# Shaping a minibinder for ribosomal protein uL23

The target was large ribosomal subunit protein uL23, from the PVC group of bacteria: MKHAGIIRKVQITEKGTKLACENQYILEVAPKANKIEIKSAVEKYFGVHVLAVRTQNYKGTLRTLKNRRVVRDSGWKRAIVTVKAGERIESVS

The starting design was a helical minibinder of 85 residues: SEEEEDELQLEVMIIMHKLKRLVRADRPSNRREVRYYVRELIRLIPRMPRRMKRNVRRFLRRLKARSPRFAADLQRALRAIAAHQ

Predicted structure:
Amino acid sequence: MKHAGIIRKVQITEKGTKLACENQYILEVAPKANKIEIKSAVEKYFGVHVLAVRTQNYKGTLRTLKNRRVVRDSGWKRAIVTVKAGERIESVS
Amino acid sequence: SEEEEDELQLEVMIIMHKLKRLVRADRPSNRREVRYYVRELIRLIPRMPRRMKRNVRRFLRRLKARSPRFAADLQRALRAIAAHQ
């Protein structure tokens, strides 16, 4: 089964971290994804109600290719998603 | 690769949440979809690291305990995980 590419990774809140107690999850998402798209993808894939989405943009890293050209990787975006109290995203890590 | 592990993690999580939704709705008409996602989960078992198998097994046991209707379908996935330990 293939996913739509909006959500790239779900980061697990460390054990004992207050973020999980506040129903918040950190995701890596596509750099062009907006908050509406992120909310929709999370609700669709995980069956939770999303109350808020915050995003942070990160620049890509410079790399040297085999042909000696220097390119910048695509950036990436971090999303912090707040879900409805009593709902959770199950971890498999 | 790291990218392959991230894709596996996401795919397994999506399947688990689809199963949770279908089982909690508790409709006989959901059996076809439940069976589909059980098969998809079983297909991924050989790729799962030991920690992921443990978490998936725990999830399936909890879900089975609350679902007489789909218990046999969920047990099939549990047997597959046990066979791959």
């Amino acid at each position: 089964m293939k996913h739509a590419g909006i959500i790239r990774k779900v980061q697990i809140t460390e054990k004992g971290t207050k973020l999980a107690c506040e129903n918040q999850y950190i995701l890596e998402v596509a750099p062009k994804a907006n908050k509406i798209e992120i909310k929709s993808a999370v609700e669709k894939y995980f069956g939770v109600h999303v109350l808020a989405v915050r995003t942070q943009n990160y620049k890509g890293t410079l790399r040297t290719l085999k042909n000696r050209r220097v390119v910048r990787d695509s950036g990436w975006k971090r999303a912090i998603v707040t879900v409805k109290a009593g709902e959770r995203i199950e971890s498999v890590s | 690769s790291e990218e392959e592990e991230d894709e596996l993690q996401l795919e397994v999580m999506i399947i688990m949440h689809k199963l949770k939704r279908l089982v909690r709705a508790d409709r006989p008409s959901n059996r076809r979809e439940v069976r589909y996602y059980v098969r998809e989960l079983i297909r991924l078992i050989p790729r799962m690291p030991r920690r992921m198998k443990r978490n998936v097994r725990r999830f399936l046991r909890r879900l089975k305990a609350r679902s007489p209707r789909f218990a046999a379908d969920l047990q099939r996935a549990l047997r597959a995980i046990a066979a791959h330990q």

The site on the target combined a hydrophobic patch (Ile7, Val10, Tyr45 and Phe46) with the C-terminal tail, from Arg88 to Ser93. The binder's first helix lay across both, while its third helix met the tail. Every structure and every effect on binding described here was computed, and none was measured.

## Along the first helix

The first candidate changed the binder's glutamate 7 to histidine and isoleucine 14 to phenylalanine. The glutamate had no stable contact, while the isoleucine rested against the target's Tyr45. On this prediction, the pair would make binding much weaker. No reliable bound arrangement emerged, and neither mutation could be singled out.

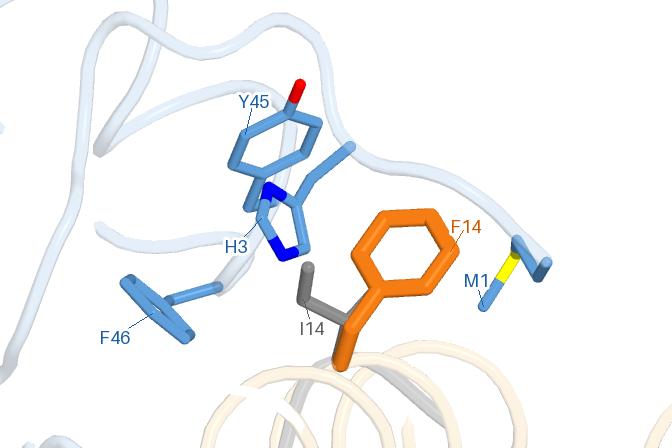
Isoleucine 14 (gray) to phenylalanine (orange), overlaid on the earlier pose, with the target's His3, Tyr45 and Phe46 in blue. Only one of the repeated predictions is pictured each time, with dashes for its possible hydrogen bonds; the text follows the consensus of the predictions, so the two can differ.

The next candidate changed only that unengaged residue, glutamate 7, to phenylalanine. Versus the running best, still the starting design, it was predicted to bind far worse. Its placement on the target became uncertain, which the original contacts did not explain.

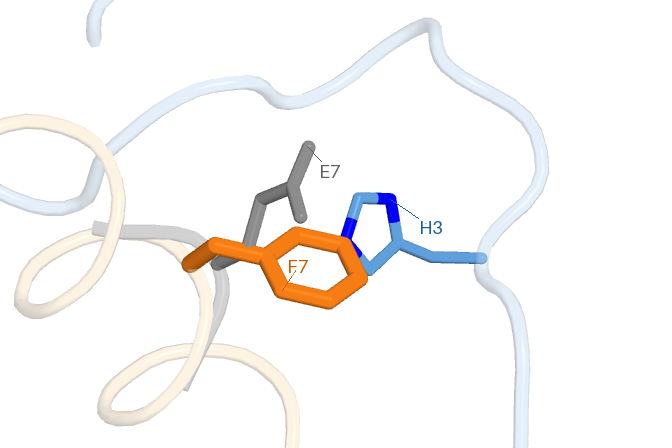
Glutamate 7 to phenylalanine, overlaid on the earlier pose near the target's His3.

Valine 12 to tyrosine enlarged a side chain that only grazed the target's Val92. With tyrosine in the sequence, predicted affinity was much lower. The binder had no convincing pose, perhaps because the ring needed more room than the tail allowed.

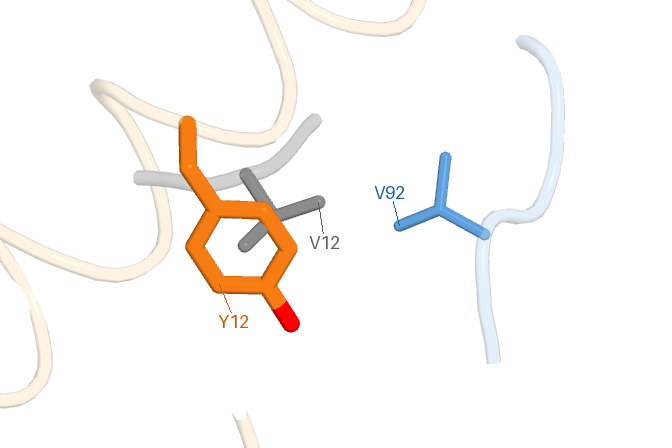
Valine 12 to tyrosine, beside the target's Val92.

## The tail and the hydrophobic patch

On the third helix, arginine 51 to threonine shortened a residue that leaned on the target's Ser93. The variant's affinity was estimated to be close to that of the running best, and it was not kept. Threonine just brushed the target's Val92, while the binder's Ile14 picked up the target's His3. The arginine's contact seemed dispensable.

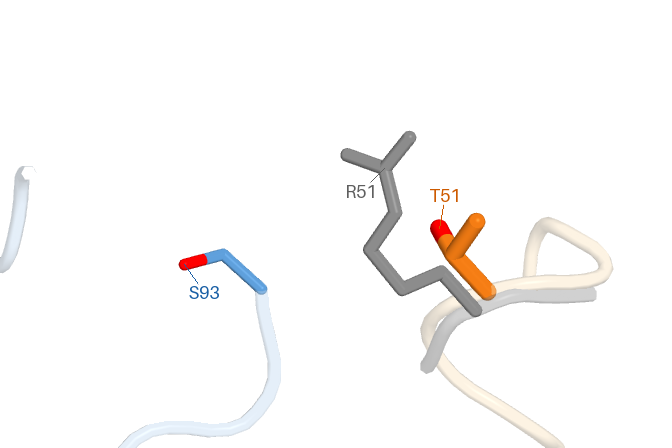
Arginine 51 to threonine, beside the target's Ser93.

Isoleucine 14 to phenylalanine came next with histidine 17 to glutamate. The isoleucine touched the target's Tyr45; the histidine sat against the target's Phe46, Ile89 and Glu90 and hydrogen-bonded to the Glu90 backbone. As modelled, these mutations would weaken binding greatly. No dependable pose remained. An acid near the target's Glu90 may have been repelled, though the bulkier ring at 14 could also have been responsible.

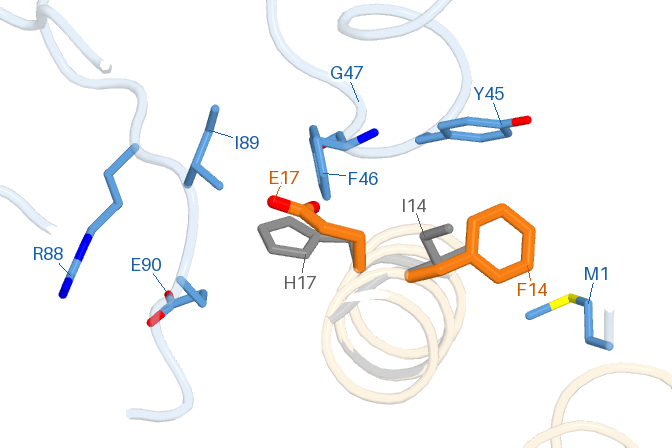
Histidine 17 to glutamate and isoleucine 14 to phenylalanine, overlaid on the earlier pose with the target's Tyr45, Phe46, Ile89 and Glu90.

Another candidate combined glutamine 9 to tryptophan with methionine 13 to lysine. The glutamine touched the target's Val92 and hydrogen-bonded to its Ser93, and the methionine nestled among the target's Val10, Phe46 and Val92. Compared with the running best, the pair was expected to bind far worse. The complex became uncertain, plausibly because a charge had entered a hydrophobic cluster, although tryptophan may have contributed.

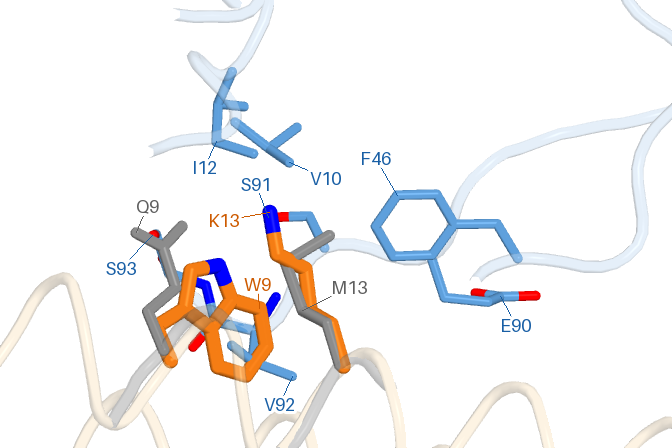
Methionine 13 to lysine and glutamine 9 to tryptophan, overlaid on the earlier pose with the target's Val10, Phe46, Val92 and Ser93.

Glutamate 11 to tryptophan was paired with histidine 17 to tyrosine. The glutamate had no regular partner, whereas the histidine bridged the target's Phe46 and tail. Once both mutations were in, computed affinity was much lower. The binder could not be placed with confidence. Tyrosine may have been too large for the histidine's niche, but its effect was not isolated.

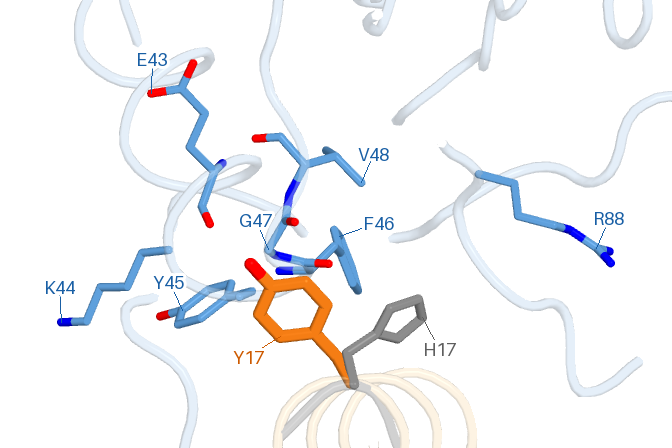
Histidine 17 to tyrosine, overlaid on the earlier pose with the target's Tyr45, Phe46 and Arg88.

## Between the target's strand and tail

Aspartate 6 to asparagine came with leucine 10 to valine. The aspartate formed a salt bridge with the target's Lys9, and the leucine lay against its Ile7. This variant's affinity was estimated to be higher, and it became the running best. Asparagine still touched the target's Lys9 without the salt bridge, valine met its His3 and Ile7, and the binder's Ile14 also reached that histidine. The smaller valine may have let the helix settle more snugly, though the credit belonged to the pair.

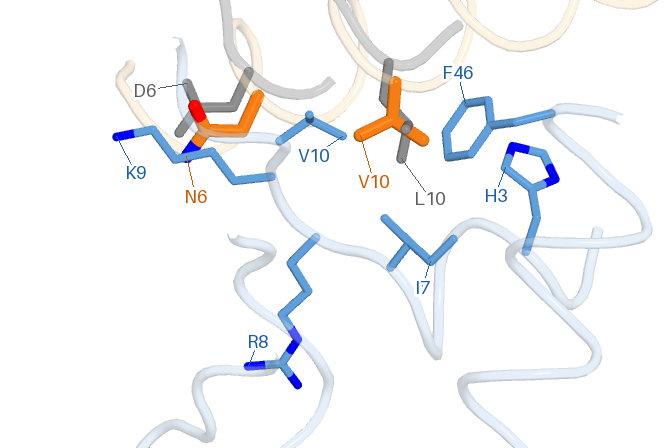
Leucine 10 to valine and aspartate 6 to asparagine, with the target's His3, Ile7 and Lys9.

Methionine 52 to arginine and asparagine 55 to glutamate altered two residues that touched the target's Val92, with the asparagine also hydrogen-bonding to its backbone. On this prediction, the mutations would make binding far weaker. Arginine hardly reached that valine, glutamate touched the target's Val92 and Ser93 without the hydrogen bond, and the binder's Arg62 lost its salt bridge to the target's Glu90. Two charged side chains probably made poor surroundings for a valine.

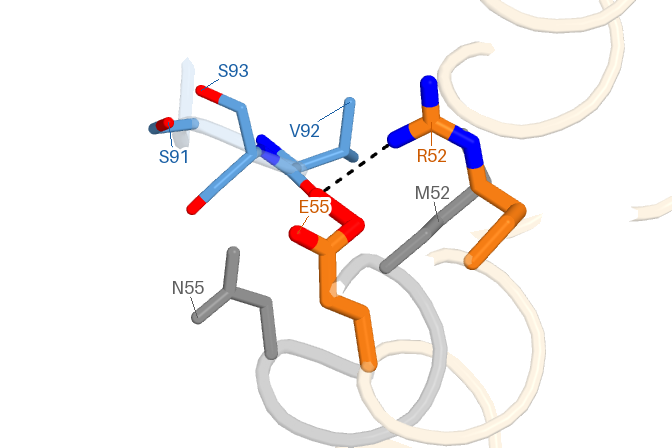
Asparagine 55 to glutamate and methionine 52 to arginine, with the target's Ser91, Val92 and Ser93.

Glutamine 9 to arginine replaced a side chain that now hydrogen-bonded to the target's Ser93 and Val10 backbone. Versus the running best, it was predicted to bind worse. Arginine lay against the target's Val92 and Ser93 but made neither bond, suggesting that contact alone could not replace the amide's fit.

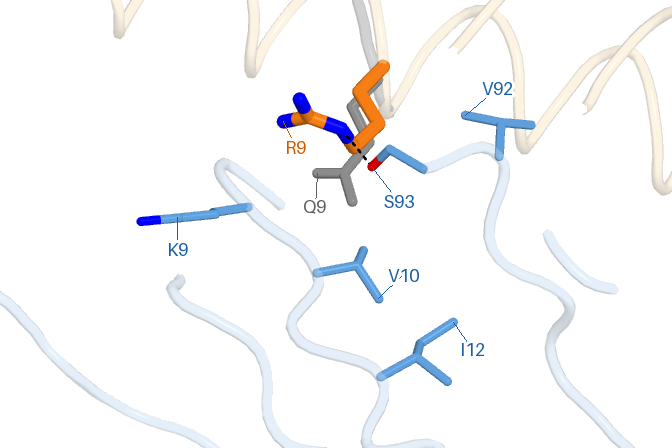
Glutamine 9 to arginine, with the target's Val10, Val92 and Ser93.

Glutamate 7 to lysine reversed a charge that just skimmed the target's Arg8. With lysine in place, expected affinity was essentially unchanged, and glutamate stayed. The contact remained marginal, so the sign of the charge apparently mattered little here.

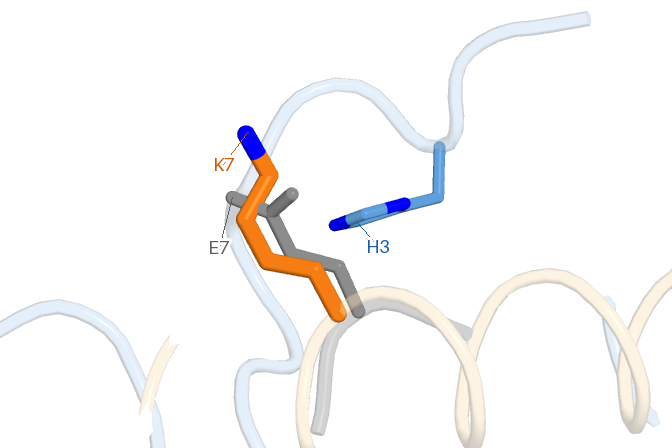
Glutamate 7 to lysine, near the target's His3.

Asparagine 6 to glutamate was combined with arginine 21 to tryptophan. The asparagine rested on the target's Lys9, and the arginine grazed its Gly47. The variant's affinity was estimated to be far below that of the running best. Glutamate only brushed the target's Arg8 and Lys9, while tryptophan stayed as peripheral as the arginine. Looser contact at position 6 may have contributed, but hardly explained so large a drop.

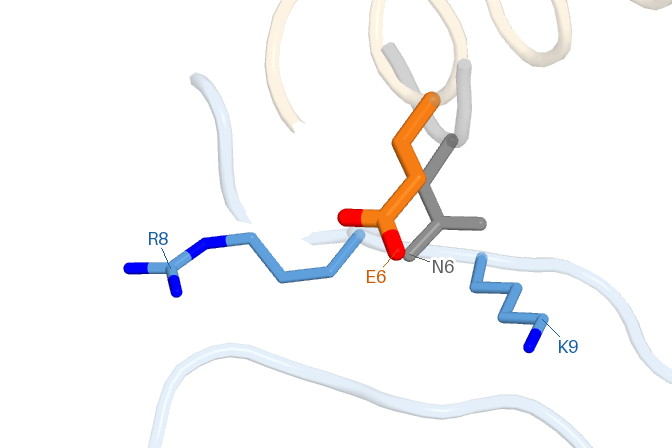
Asparagine 6 to glutamate, with the target's Arg8 and Lys9.

## Around the target's Phe46

Lysine 18 to glutamine changed a residue in glancing contact with the target's Lys44. As computed, this mutation would make binding stronger, and it was carried forward. Glutamine hydrogen-bonded to the backbone of the target's Lys44 and Tyr45, while the binder's Met13 gained the target's Ser91 and the binder's Ile14 gained the target's Phe46. A neutral amide probably anchored this end of the target's helix better than a positive charge beside another lysine.

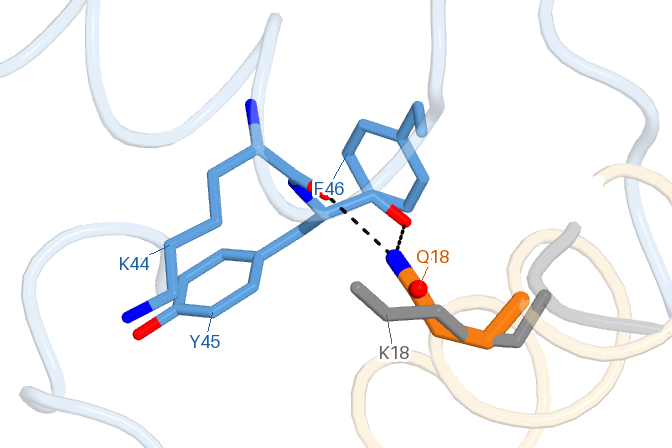
Lysine 18 to glutamine, with the target's Lys44, Tyr45 and Phe46.

Methionine 13 to lysine was then tried alone, at a position surrounded by the target's Val10, Phe46, Ser91 and Val92. Against the running best, it was modelled to bind far worse. No trustworthy pose was found, consistent with the cost of burying a charge among nonpolar groups.

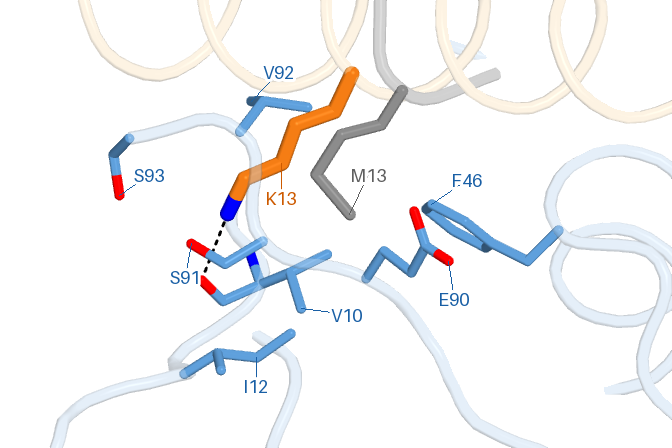
Methionine 13 to lysine, with the target's Val10, Phe46, Ser91 and Val92.

Methionine 13 to arginine changed the residue in that same cluster. Once arginine was in the sequence, predicted affinity was much lower. The bound arrangement was again uncertain, suggesting that a long, flexible side chain could not stand in for methionine if it ended in a charge.

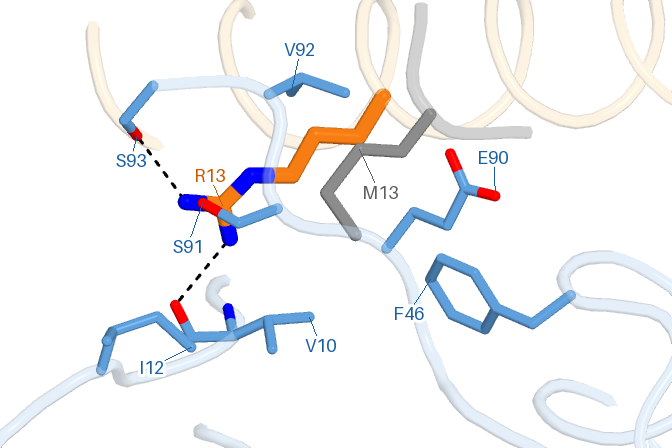
Methionine 13 to arginine, with the target's Val10, Phe46, Ser91 and Val92.

Histidine 17 to asparagine came with asparagine 55 to alanine. Both old residues hydrogen-bonded to the target's tail backbone, the histidine at Glu90 and the asparagine at Val92 and Ser93. The variant's affinity was estimated to be higher than that of the running best, and both mutations were kept. The binder's Asn17 preserved the histidine's bond and contacts, while its Ala55 touched the target's Val92 without hydrogen bonds. The binder's Gln9 lost its bond to the target's Ser93, but the binder's Met16 and Lys20 settled against the target's Glu90, with the lysine also bonding to the target's Arg88 backbone. Together, the smaller residues may have let the tail reseat.

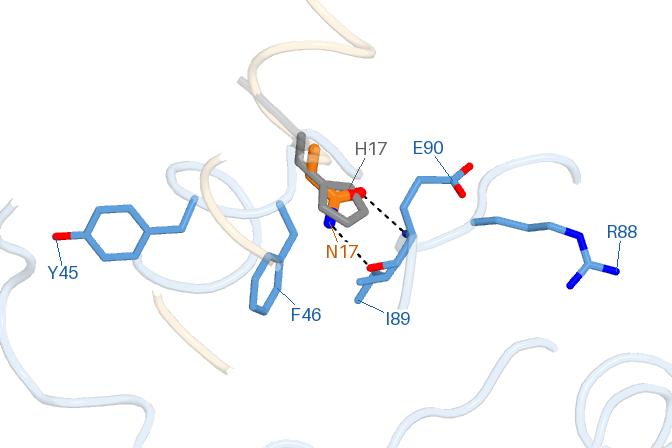
Histidine 17 to asparagine, with the target's Phe46, Arg88, Ile89 and Glu90.

## Facing the target's N-terminal segment

Asparagine 6 to aspartate was paired with isoleucine 14 to leucine. The asparagine touched the target's Lys9, and the isoleucine its His3, Tyr45 and Phe46. On this prediction, the pair would make binding weaker. Aspartate kept the lysine contact without forming a salt bridge, and leucine retained only the tyrosine. Isoleucine's branching may have suited the patch better, though the two effects were not separated.

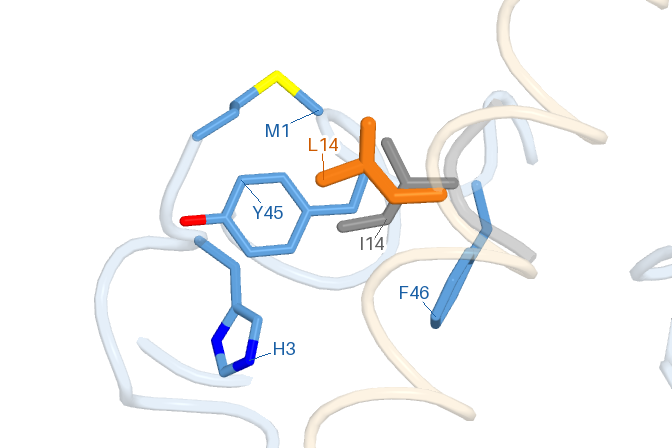
Isoleucine 14 to leucine, with the target's His3, Tyr45 and Phe46.

Asparagine 6 to leucine made the neighbor of the target's Lys9 nonpolar. Versus the running best, it was expected to bind worse. Leucine still touched the lysine, but the binder's Val12 lost contact with the target's Val92. A small polar amide seemed better suited to this charged edge.

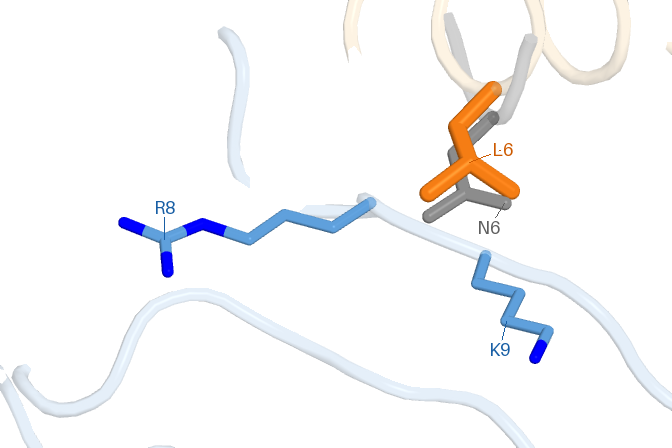
Asparagine 6 to leucine, with the target's Arg8 and Lys9.

Glutamine 9 to glutamate came with valine 10 to glutamate. The glutamine bonded to the target's Val10 backbone and touched its Val92, while the binder's valine met the target's His3 and Ile7. With both acids in the sequence, computed affinity was far lower. No credible pose emerged. Glutamate's side chain cannot donate a hydrogen bond as glutamine's can, and a charge against isoleucine is unfavorable, so either mutation could have been responsible.

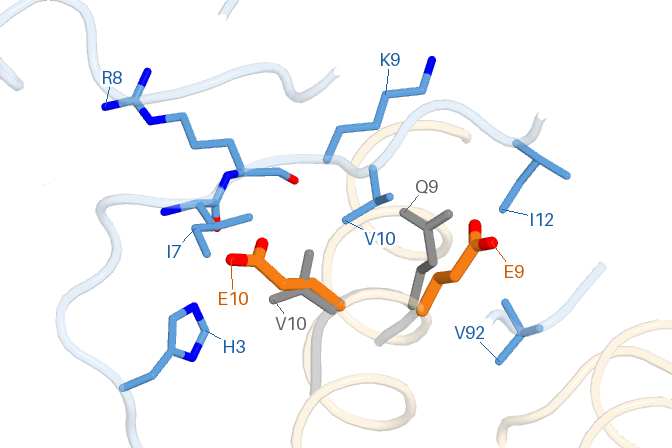
Valine 10 to glutamate and glutamine 9 to glutamate, overlaid on the earlier pose with the target's His3, Ile7, Val10 and Val92.

## What uL23 wants from a binder

The best design overall carried aspartate 6 to asparagine, leucine 10 to valine, histidine 17 to asparagine, lysine 18 to glutamine and asparagine 55 to alanine. It was predicted to bind far better than the start, through a confidently modelled interface.

Its sequence was: SEEEENELQVEVMIIMNQLKRLVRADRPSNRREVRYYVRELIRLIPRMPRRMKRAVRRFLRRLKARSPRFAADLQRALRAIAAHQ

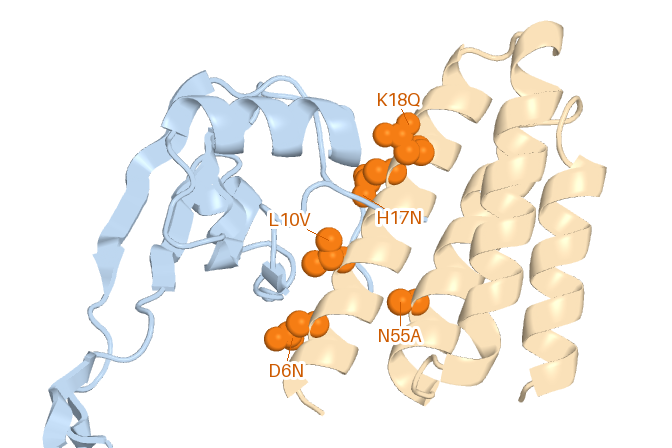
The final complex, with the target in pale blue, the binder in pale orange and the mutated side chains as orange spheres.

The predictions favored a hydrophobic stripe on the binder's first helix: methionine at 13 among the target's Val10, Phe46 and Val92, flanked by valine at 10 and isoleucine at 14. Around it they favored neutral amides, with asparagine at 6 beside the target's Lys9, and glutamine at 9, asparagine at 17 and glutamine at 18 bonding to the target's backbone. Along the tail, the binder's nonpolar Val12, Met16, Met52 and Ala55 surrounded the target's Val92, while the binder's Lys20 and Arg62, never themselves mutated, paired with the target's Glu90.

The clearest things to avoid, on these predictions, were a positive charge at binder position 13, phenylalanine at 7 and tyrosine at 12, followed by arginine at 9 and leucine at 6. New charges at 10, 17, 52 and 55 and larger rings at 14 and 17 were also disfavored, though each was seen only alongside another mutation.